Mutations in a minibinder against a Magnetospira response regulator receiver region

The binder covers a surface of loops and short helical stretches, where nonpolar side chains lie beside a glycine-rich turn and several arginines. This surface belongs to the receiver region of a putative signal transduction response regulator from Magnetospira sp. All structures and binding effects described here are computed, and none has been measured.

Target sequence: MVLARVLIIDDDFQFCEMIREMIVSVGHETVVAHSGGEAMDRIEAQCFDLVVADIVMPGGNGAMVVRRLKQECPDTKIIVLTGYKAMSRLVERGALEGVDVLFQKPIPMDAFLADVERLIAA

Starting binder sequence: SMIMNAVNTLINILIFSDDKDLKEIHAQLVQLKKDMPKMTHEEAQKELDRLPDMIEATLIRLQ

This is the structural model for those sequences.
């Protein structure tokens, strides 16, 4: 089993804690960011193996976070989470480069964890 | 608002696209954003809910 570092980006504290606990339970380390600015700070400090992000954030800067991540850390895998079908349509059509997997909320947790492990092993 | 955050994020995904289909979608989102201050919450939610179908129809028409 590969130990990985995972960045979780979501402005919902309870949701972040739930995702963090699940990822830690399978043996990975996590860092949490609750804003685009905090996410940018984390990305500038290091490259993560996986980023799990809800990109709908105050100020609308979630797309910029993903673009900066791919510029600075091109090997990092990216899971996008969203509650919005319009977001799912655009990301599925390739409007945001570098997204490896998208899940529409509510998240099917078994499938989510399977994709976390698959992307970390790749 | 959560609706405005979603609209702004969609706009920012598309802002650098050279794709003609995506530029049309971007223009419609910019117009929605301009119109939202005149809308009730229910009206804005209805427009957000229509976006998936608008996006799909635009992409199919311009294939």
């Amino acid at each position: 089993m590969v130990l990985a570092r995972v960045l979780i980006i979501d402005d919902d504290f309870q949701f972040c804690e739930m995702i963090r606990e699940m990822i830690v339970s399978v043996g990975h380390e996590t860092v949490v960011a609750h804003s685009g600015g905090e996410a940018m700070d984390r990305i500038e400090a290091q490259c993560f193996d996986l980023v799990v992000a809800d990109i709908v954030m105050p100020g609308g800067n979630g797309a910029m976070v993903v673009r900066r991540l791919k510029q600075e850390c091109p090997d990092t895998k990216i899971i996008v989470l969203t509650g919005y079908k319009a977001m799912s349509r655009l990301v599925e059509r390739g409007a945001l480069e570098g997204v490896d997997v998208l899940f529409q909320k509510p998240i099917p947790m078994d499938a989510f964890l399977a994709d976390v492990e698959r992307l970390i092993a790749a | 608002s959560m609706i405005m955050n979603a609209v702004n994020t969609l706009i920012n995904i598309l802002i650098f696209s050279d794709d003609k289909d995506l530029k049309e979608i971007h223009a419609q989102l910019v117009q929605l954003k301009k119109d939202m201050p005149k809308m009730t919450h229910e009206e804005a939610q209805k427009e957000l809910d229509r976006l998936p179908d608008m996006i799909e129809a635009t992409l199919i028409r311009l294939q």

The 63-residue binder meets the target with its first and third helices. Helix 1 runs along target residues I55 to G60 and reaches R67, Y84 and M87, while helix 3 lies against the stretch from Y84 to R93. Each design is made from, and compared with, the best sequence so far, called the template. Mutations always refer to the binder.

The first design, N5D/N8E, makes two helix 1 positions acidic. Binder N5 rests against target M57, and N8 only grazes target G60. The pair is predicted to strengthen binding and becomes the template. D5 touches target M57 and P58 and forms a hydrogen bond to the backbone of G59, while E8 stays at the fringe. Binder E56 gains contact with target R89, and binder M2 loses a hydrogen bond to the backbone of target Y84. A better hold on the loop may explain the gain, but neither mutation is tested alone.

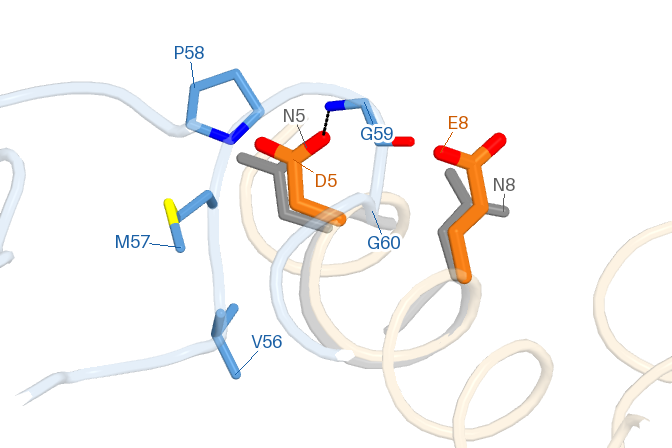
N5D/N8E beside target V56, M57, P58, G59 and G60, with old side chains in gray, new ones in orange and target residues in blue. Only one of the repeated predictions is pictured each time, with dashes for its possible hydrogen bonds; the text follows the consensus of the predictions, so the two can differ.

E56L replaces a helix 3 glutamate that lies against target R89 and forms salt bridges with R89 and R93. The modelled interface improves, and the mutation is carried forward. L56 keeps the contact with R89 but has no charge to pair with either arginine. Leucine can cover the aliphatic part of an arginine, and exposed salt bridges often contribute little, although the contacts alone do not explain the gain.

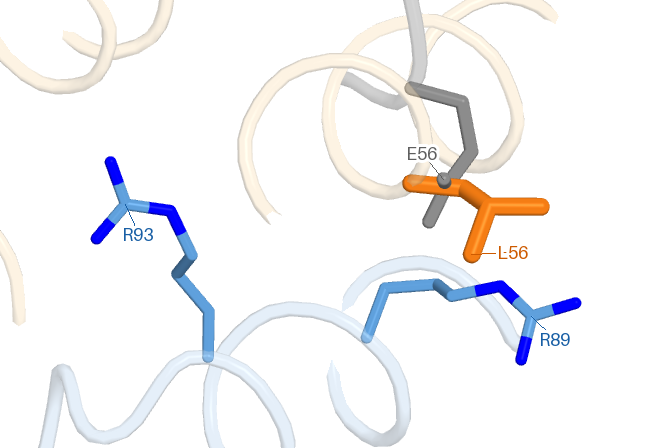
E56L with target R89 and R93.

P52V exchanges a helix 3 proline that contacts target K85 and A86. This design outperforms the template in silico and replaces it. V52 touches only A86, and contacts shift along helix 1. Binder T9 trades its packing against target I55 and V56 for a hydrogen bond to the I55 backbone, N12 reaches target M64, E8 settles against target G59, and D5 loses its bond to G59. Valine restores the backbone amide hydrogen that proline lacks, and the benefit may come from a small reseating of the whole binder.

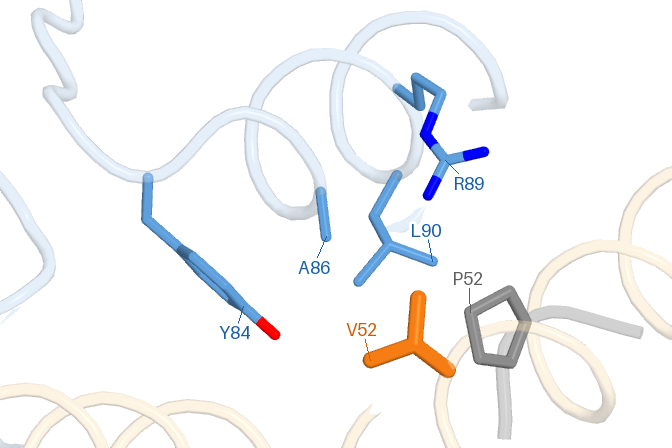
P52V near target Y84, A86, R89 and L90, with the old binder superimposed on the new pose.

A6V enlarges a helix 1 alanine that sits against target Y84. Predicted binding is essentially unchanged, so A6 stays. Valine touches the same tyrosine and finds no other partner, suggesting that the extra bulk fits but adds little.

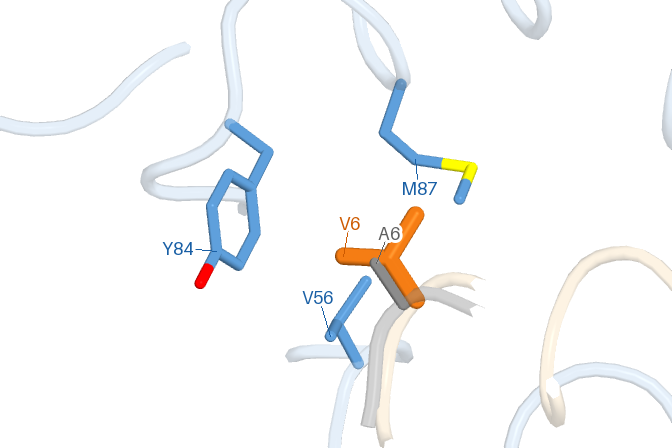
A6V with target V56, Y84 and M87.

I60D puts an acid in place of a helix 3 isoleucine that leans on target R93. The design performs about as well as the template in silico and is not retained. D60 forms a salt bridge with R93, and binder L56 also comes into contact with that arginine. Charge pairing and nonpolar contact appear roughly interchangeable here.

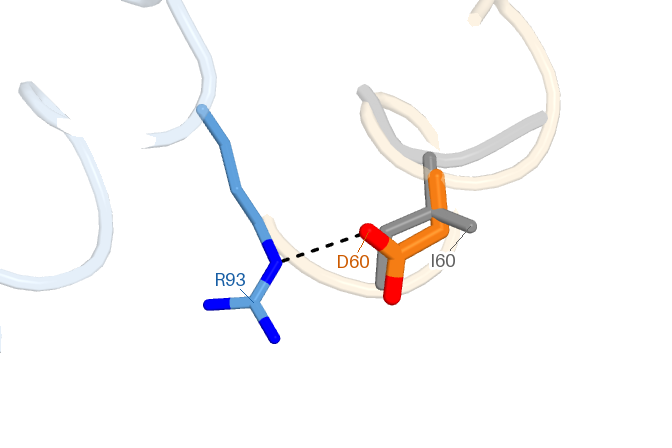
I60D with target R93.

I13Q/L59A alters both contacting helices. Binder I13 nestles against target M87 and A95 and has a backbone hydrogen bond with R67, while binder L59 touches target R93 and A95. The design is predicted to bind far worse and is discarded. It has no reliable modelled pose, so new contacts cannot be assigned. Making one side chain polar and shortening the other probably removes the nonpolar cover around A95, but their separate effects are unknown.

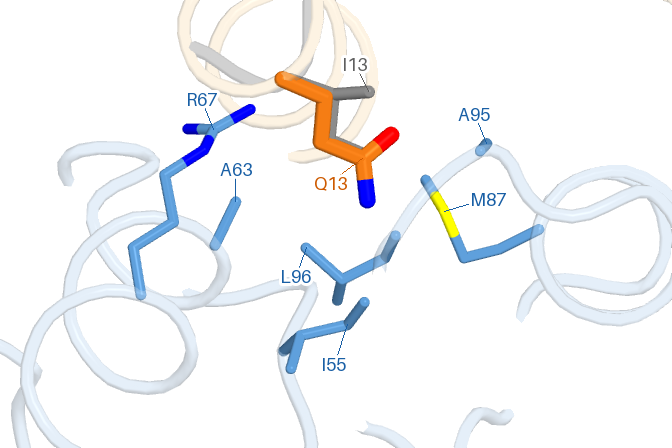
I13Q with target I55, A63, R67, M87, A95 and L96, the variant being superimposed on the template's pose.

In E8R/L48I, the outgoing glutamate contacts target G59, and the helix 3 leucine only brushes target Y84. The modelled interface deteriorates, and the template stands. Both new residues keep much the same contacts as the old ones. The design even gains a hydrogen bond from binder D5 to the backbone of target G59 and a salt bridge from binder D53 to target R89, so the contacts do not account for the loss. Added positive charge near an arginine-bearing surface could contribute, as could isoleucine's lower helix propensity.

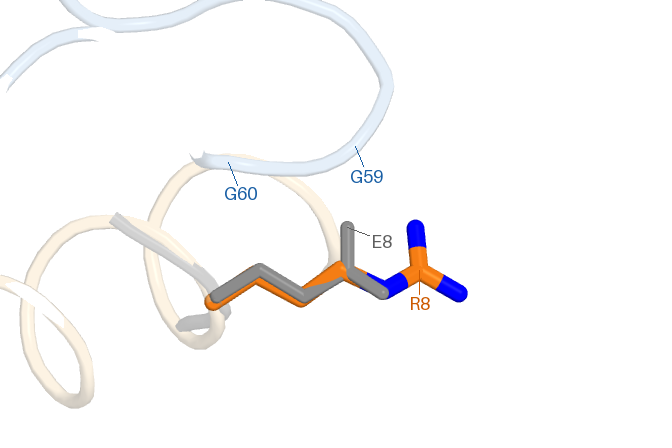
E8R with target G59 and G60.

N12L/L59I changes an asparagine that hydrogen bonds to the backbone of target G60, touches M64 and has a backbone hydrogen bond with R67. Its partner mutation reshapes the leucine beside target R93 and A95. Together they are predicted to weaken binding, and neither is kept. L12 contacts target G60, N61 and M64 and preserves the bond with R67, but loses the one to G60. I59 keeps the leucine's partners, and binder D53 pairs with target R89. The lost hydrogen bond is a plausible cause, though an effect of I59 cannot be excluded.

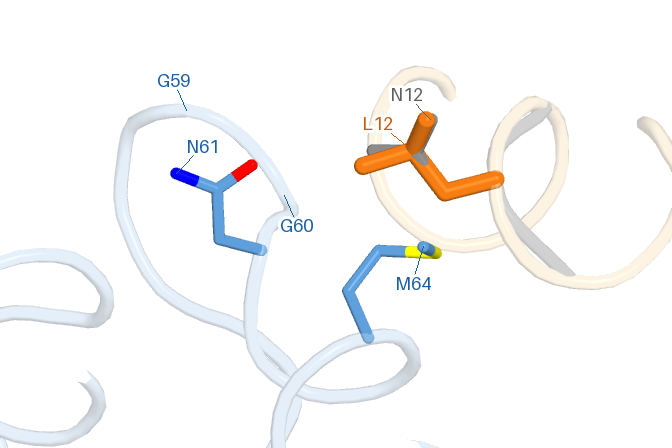
N12L with target G59, G60, N61 and M64.

D5A/L59Y shortens the aspartate lying against target M57 and P58 and puts an aromatic ring in place of the leucine at target R93 and A95. Predicted binding stays about level, leaving the template as it is. A5 touches target V56 and M57, and Y59 retains only A95. Either both mutations are tolerated or their effects offset each other.

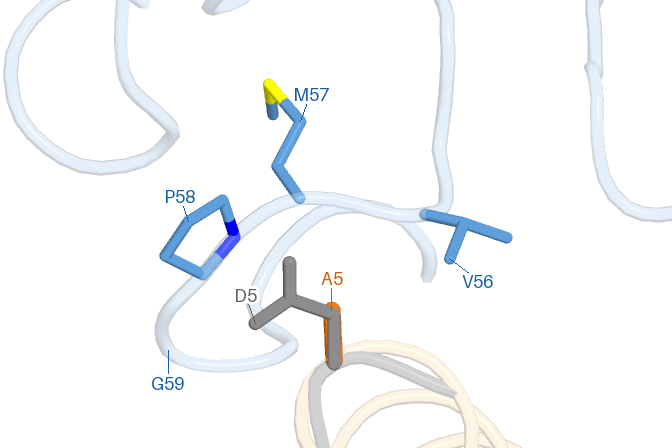
D5A with target V56, M57, P58 and G59.

D5E/L59F starts from the same residues and contacts, this time lengthening the acid and introducing phenylalanine. The design underperforms in silico and is set aside. E5 still touches target M57 and P58 but brings its charge close to target D11. F59 retains only A95, as the tyrosine does. Because that contact pattern is tolerated in D5A/L59Y, repulsion from D11 is the likelier explanation, although this pair does not isolate it.

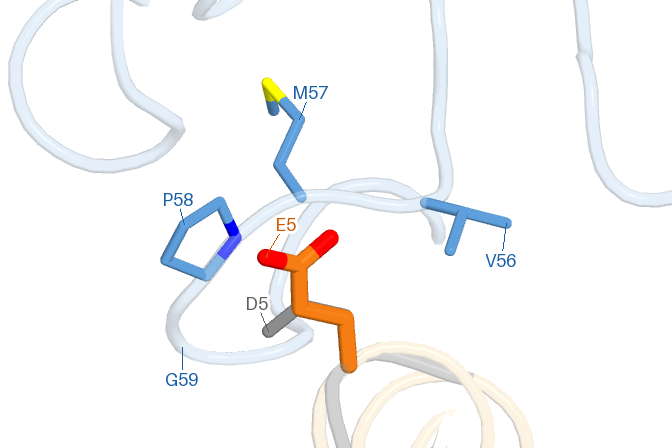
D5E with target V56, M57, P58 and G59.

D5N/E8N restores the starting asparagines in place of the acids that contact target M57 and P58 (D5) and G59 (E8). The modelled interface is neither better nor worse, and the acids remain. N5 keeps both partners, while N8 skims target G59 and G60. The early advantage of the acidic pair is therefore not evident on this template, perhaps because D5 no longer has its hydrogen bond to G59.

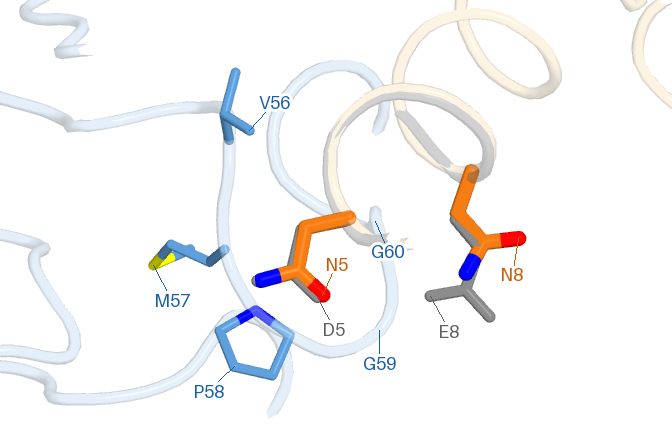
D5N/E8N with target V56, M57, P58, G59 and G60.

M2F replaces a methionine at the start of helix 1 that makes no consistent contact with the target. The design is predicted to bind better and becomes the template. F2 lies against target V56 and Y84. A rigid aromatic ring probably covers this nonpolar edge more steadily than flexible methionine does, extending the interface.

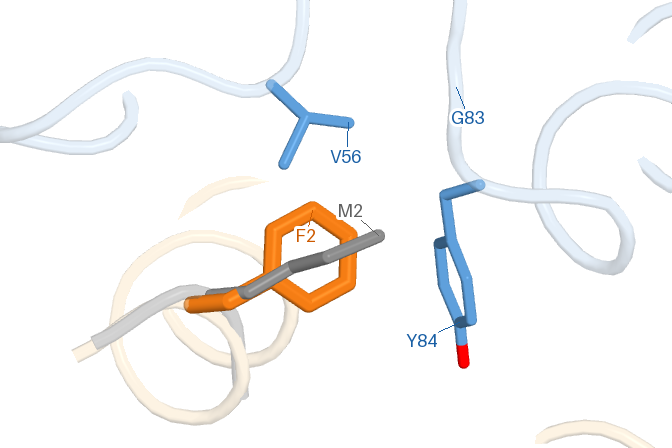
M2F with target V56, G83 and Y84.

V52W places the largest side chain where the binder's valine meets target A86. It is predicted to weaken binding severely, and valine stays. The complex can no longer be modelled with confidence. Proline and valine are both accommodated here, so the likely problem is that tryptophan is too large for helix 3 to sit against the target.

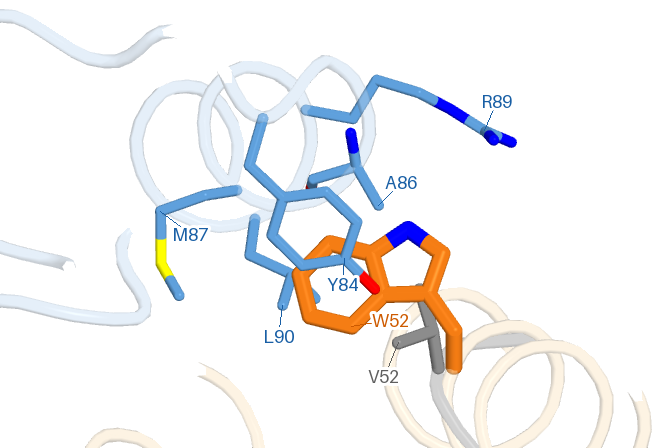
V52W with target Y84, A86, M87, R89 and L90, the variant being superimposed on the template's pose.

T9L replaces the helix 1 threonine that hydrogen bonds to the backbone of target I55 and touches M87. The modelled interface deteriorates, so threonine is retained. L9 reaches target I55, V56, G62, A63 and M87, and binder E8 gains a hydrogen bond to the backbone of target G59. However, the bond to I55 disappears, binder N12 and F16 leave target M64, and binder V52 leaves target A86. The larger side chain seems to win local contact at the cost of a polar anchor and the fit elsewhere.

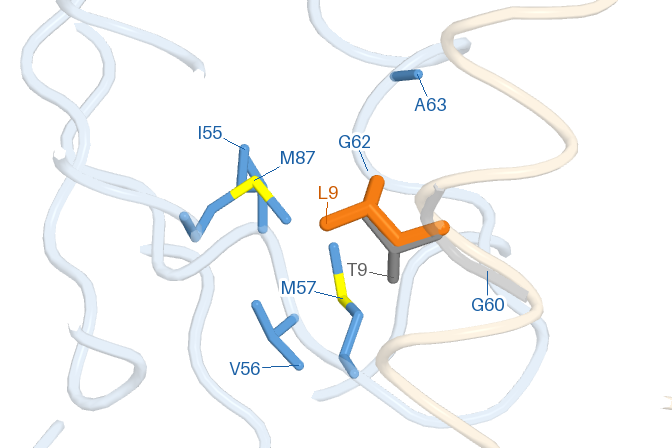
T9L with target I55, V56, M57, G60, G62, A63 and M87.

E8S/L56E shortens the glutamate beside target G59 and returns glutamate to position 56, where leucine now contacts target R89 and L90. The design outperforms the template in silico and takes its place. S8 makes only glancing contact with target G59 and G60. E56 keeps the leucine's partners and adds salt bridges with R89 and R93, while binder D53 pairs with R89 and V52 reaches L90. Since E56L is favorable earlier, either the preference at position 56 has shifted with the intervening mutations, notably P52V, or E8S supplies the gain. The pair cannot distinguish these possibilities.

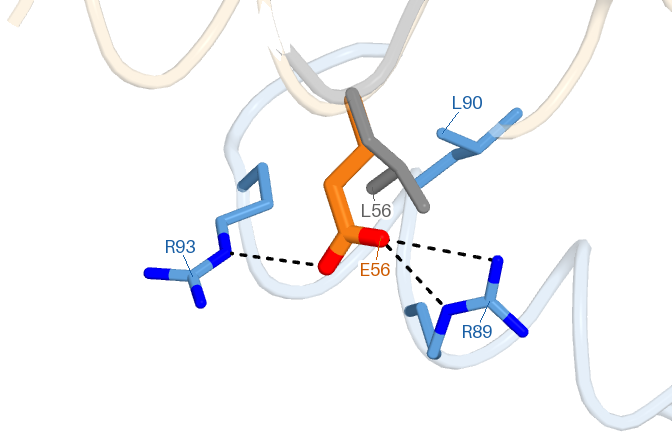
L56E with target R89, L90 and R93.

D5S puts a small hydroxyl side chain in place of the aspartate against target M57 and P58. Predicted binding shows no clear change, and D5 is kept. S5 only grazes target V56, M57, P58 and G60, which suggests that close contact at this position contributes little.

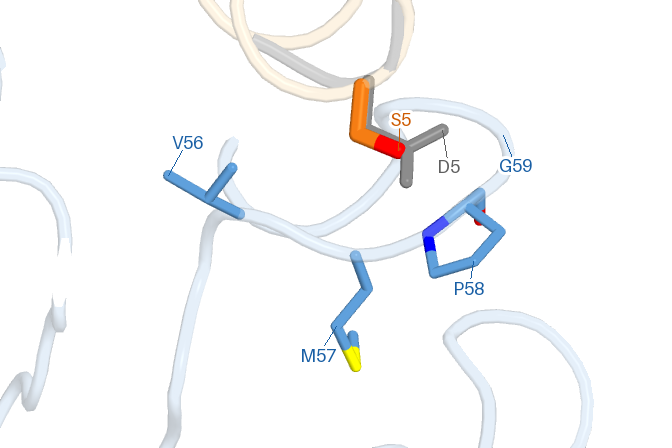
D5S with target V56, M57, P58 and G59.

The best design overall is the template produced by E8S/L56E, which differs from the start by M2F/N5D/N8S/P52V. It is predicted to bind far better than the starting binder, and its interface is modelled with confidence.

Final binder sequence: SFIMDAVSTLINILIFSDDKDLKEIHAQLVQLKKDMPKMTHEEAQKELDRLVDMIEATLIRLQ

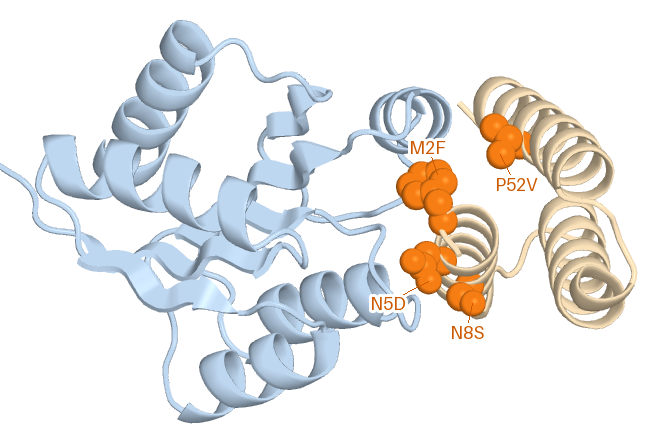
The final complex, with the target in pale blue, the binder in pale orange and side chains that differ from the start as orange spheres.

Against this target, the predictions favor a nonpolar center with polar anchors along the loop. On binder helix 1, they favor an aromatic residue at position 2 against target V56 and Y84, and a small polar threonine at 9 that bonds to the target I55 backbone. Binder L10 and I13 cover target M87, and I13 shares A95 with L59. Keeping I13 and L59 nonpolar and substantial, and keeping N12 for its bond to target G60, is supported by paired mutations only. Binder positions 5, 6 and 8 are more permissive and accept several small or moderate side chains.

On binder helix 3, the predictions favor a compact valine at 52 against target A86 and L90. Target R89 and R93 accept either nonpolar contact or acidic partners, with the best design using binder D53 and E56 alongside L59 and I60. The predictions argue against tryptophan at 52, leucine at 9 and the combination I13Q/L59A. More tentatively, they disfavor arginine at 8 and an acid at 5 long enough to approach target D11.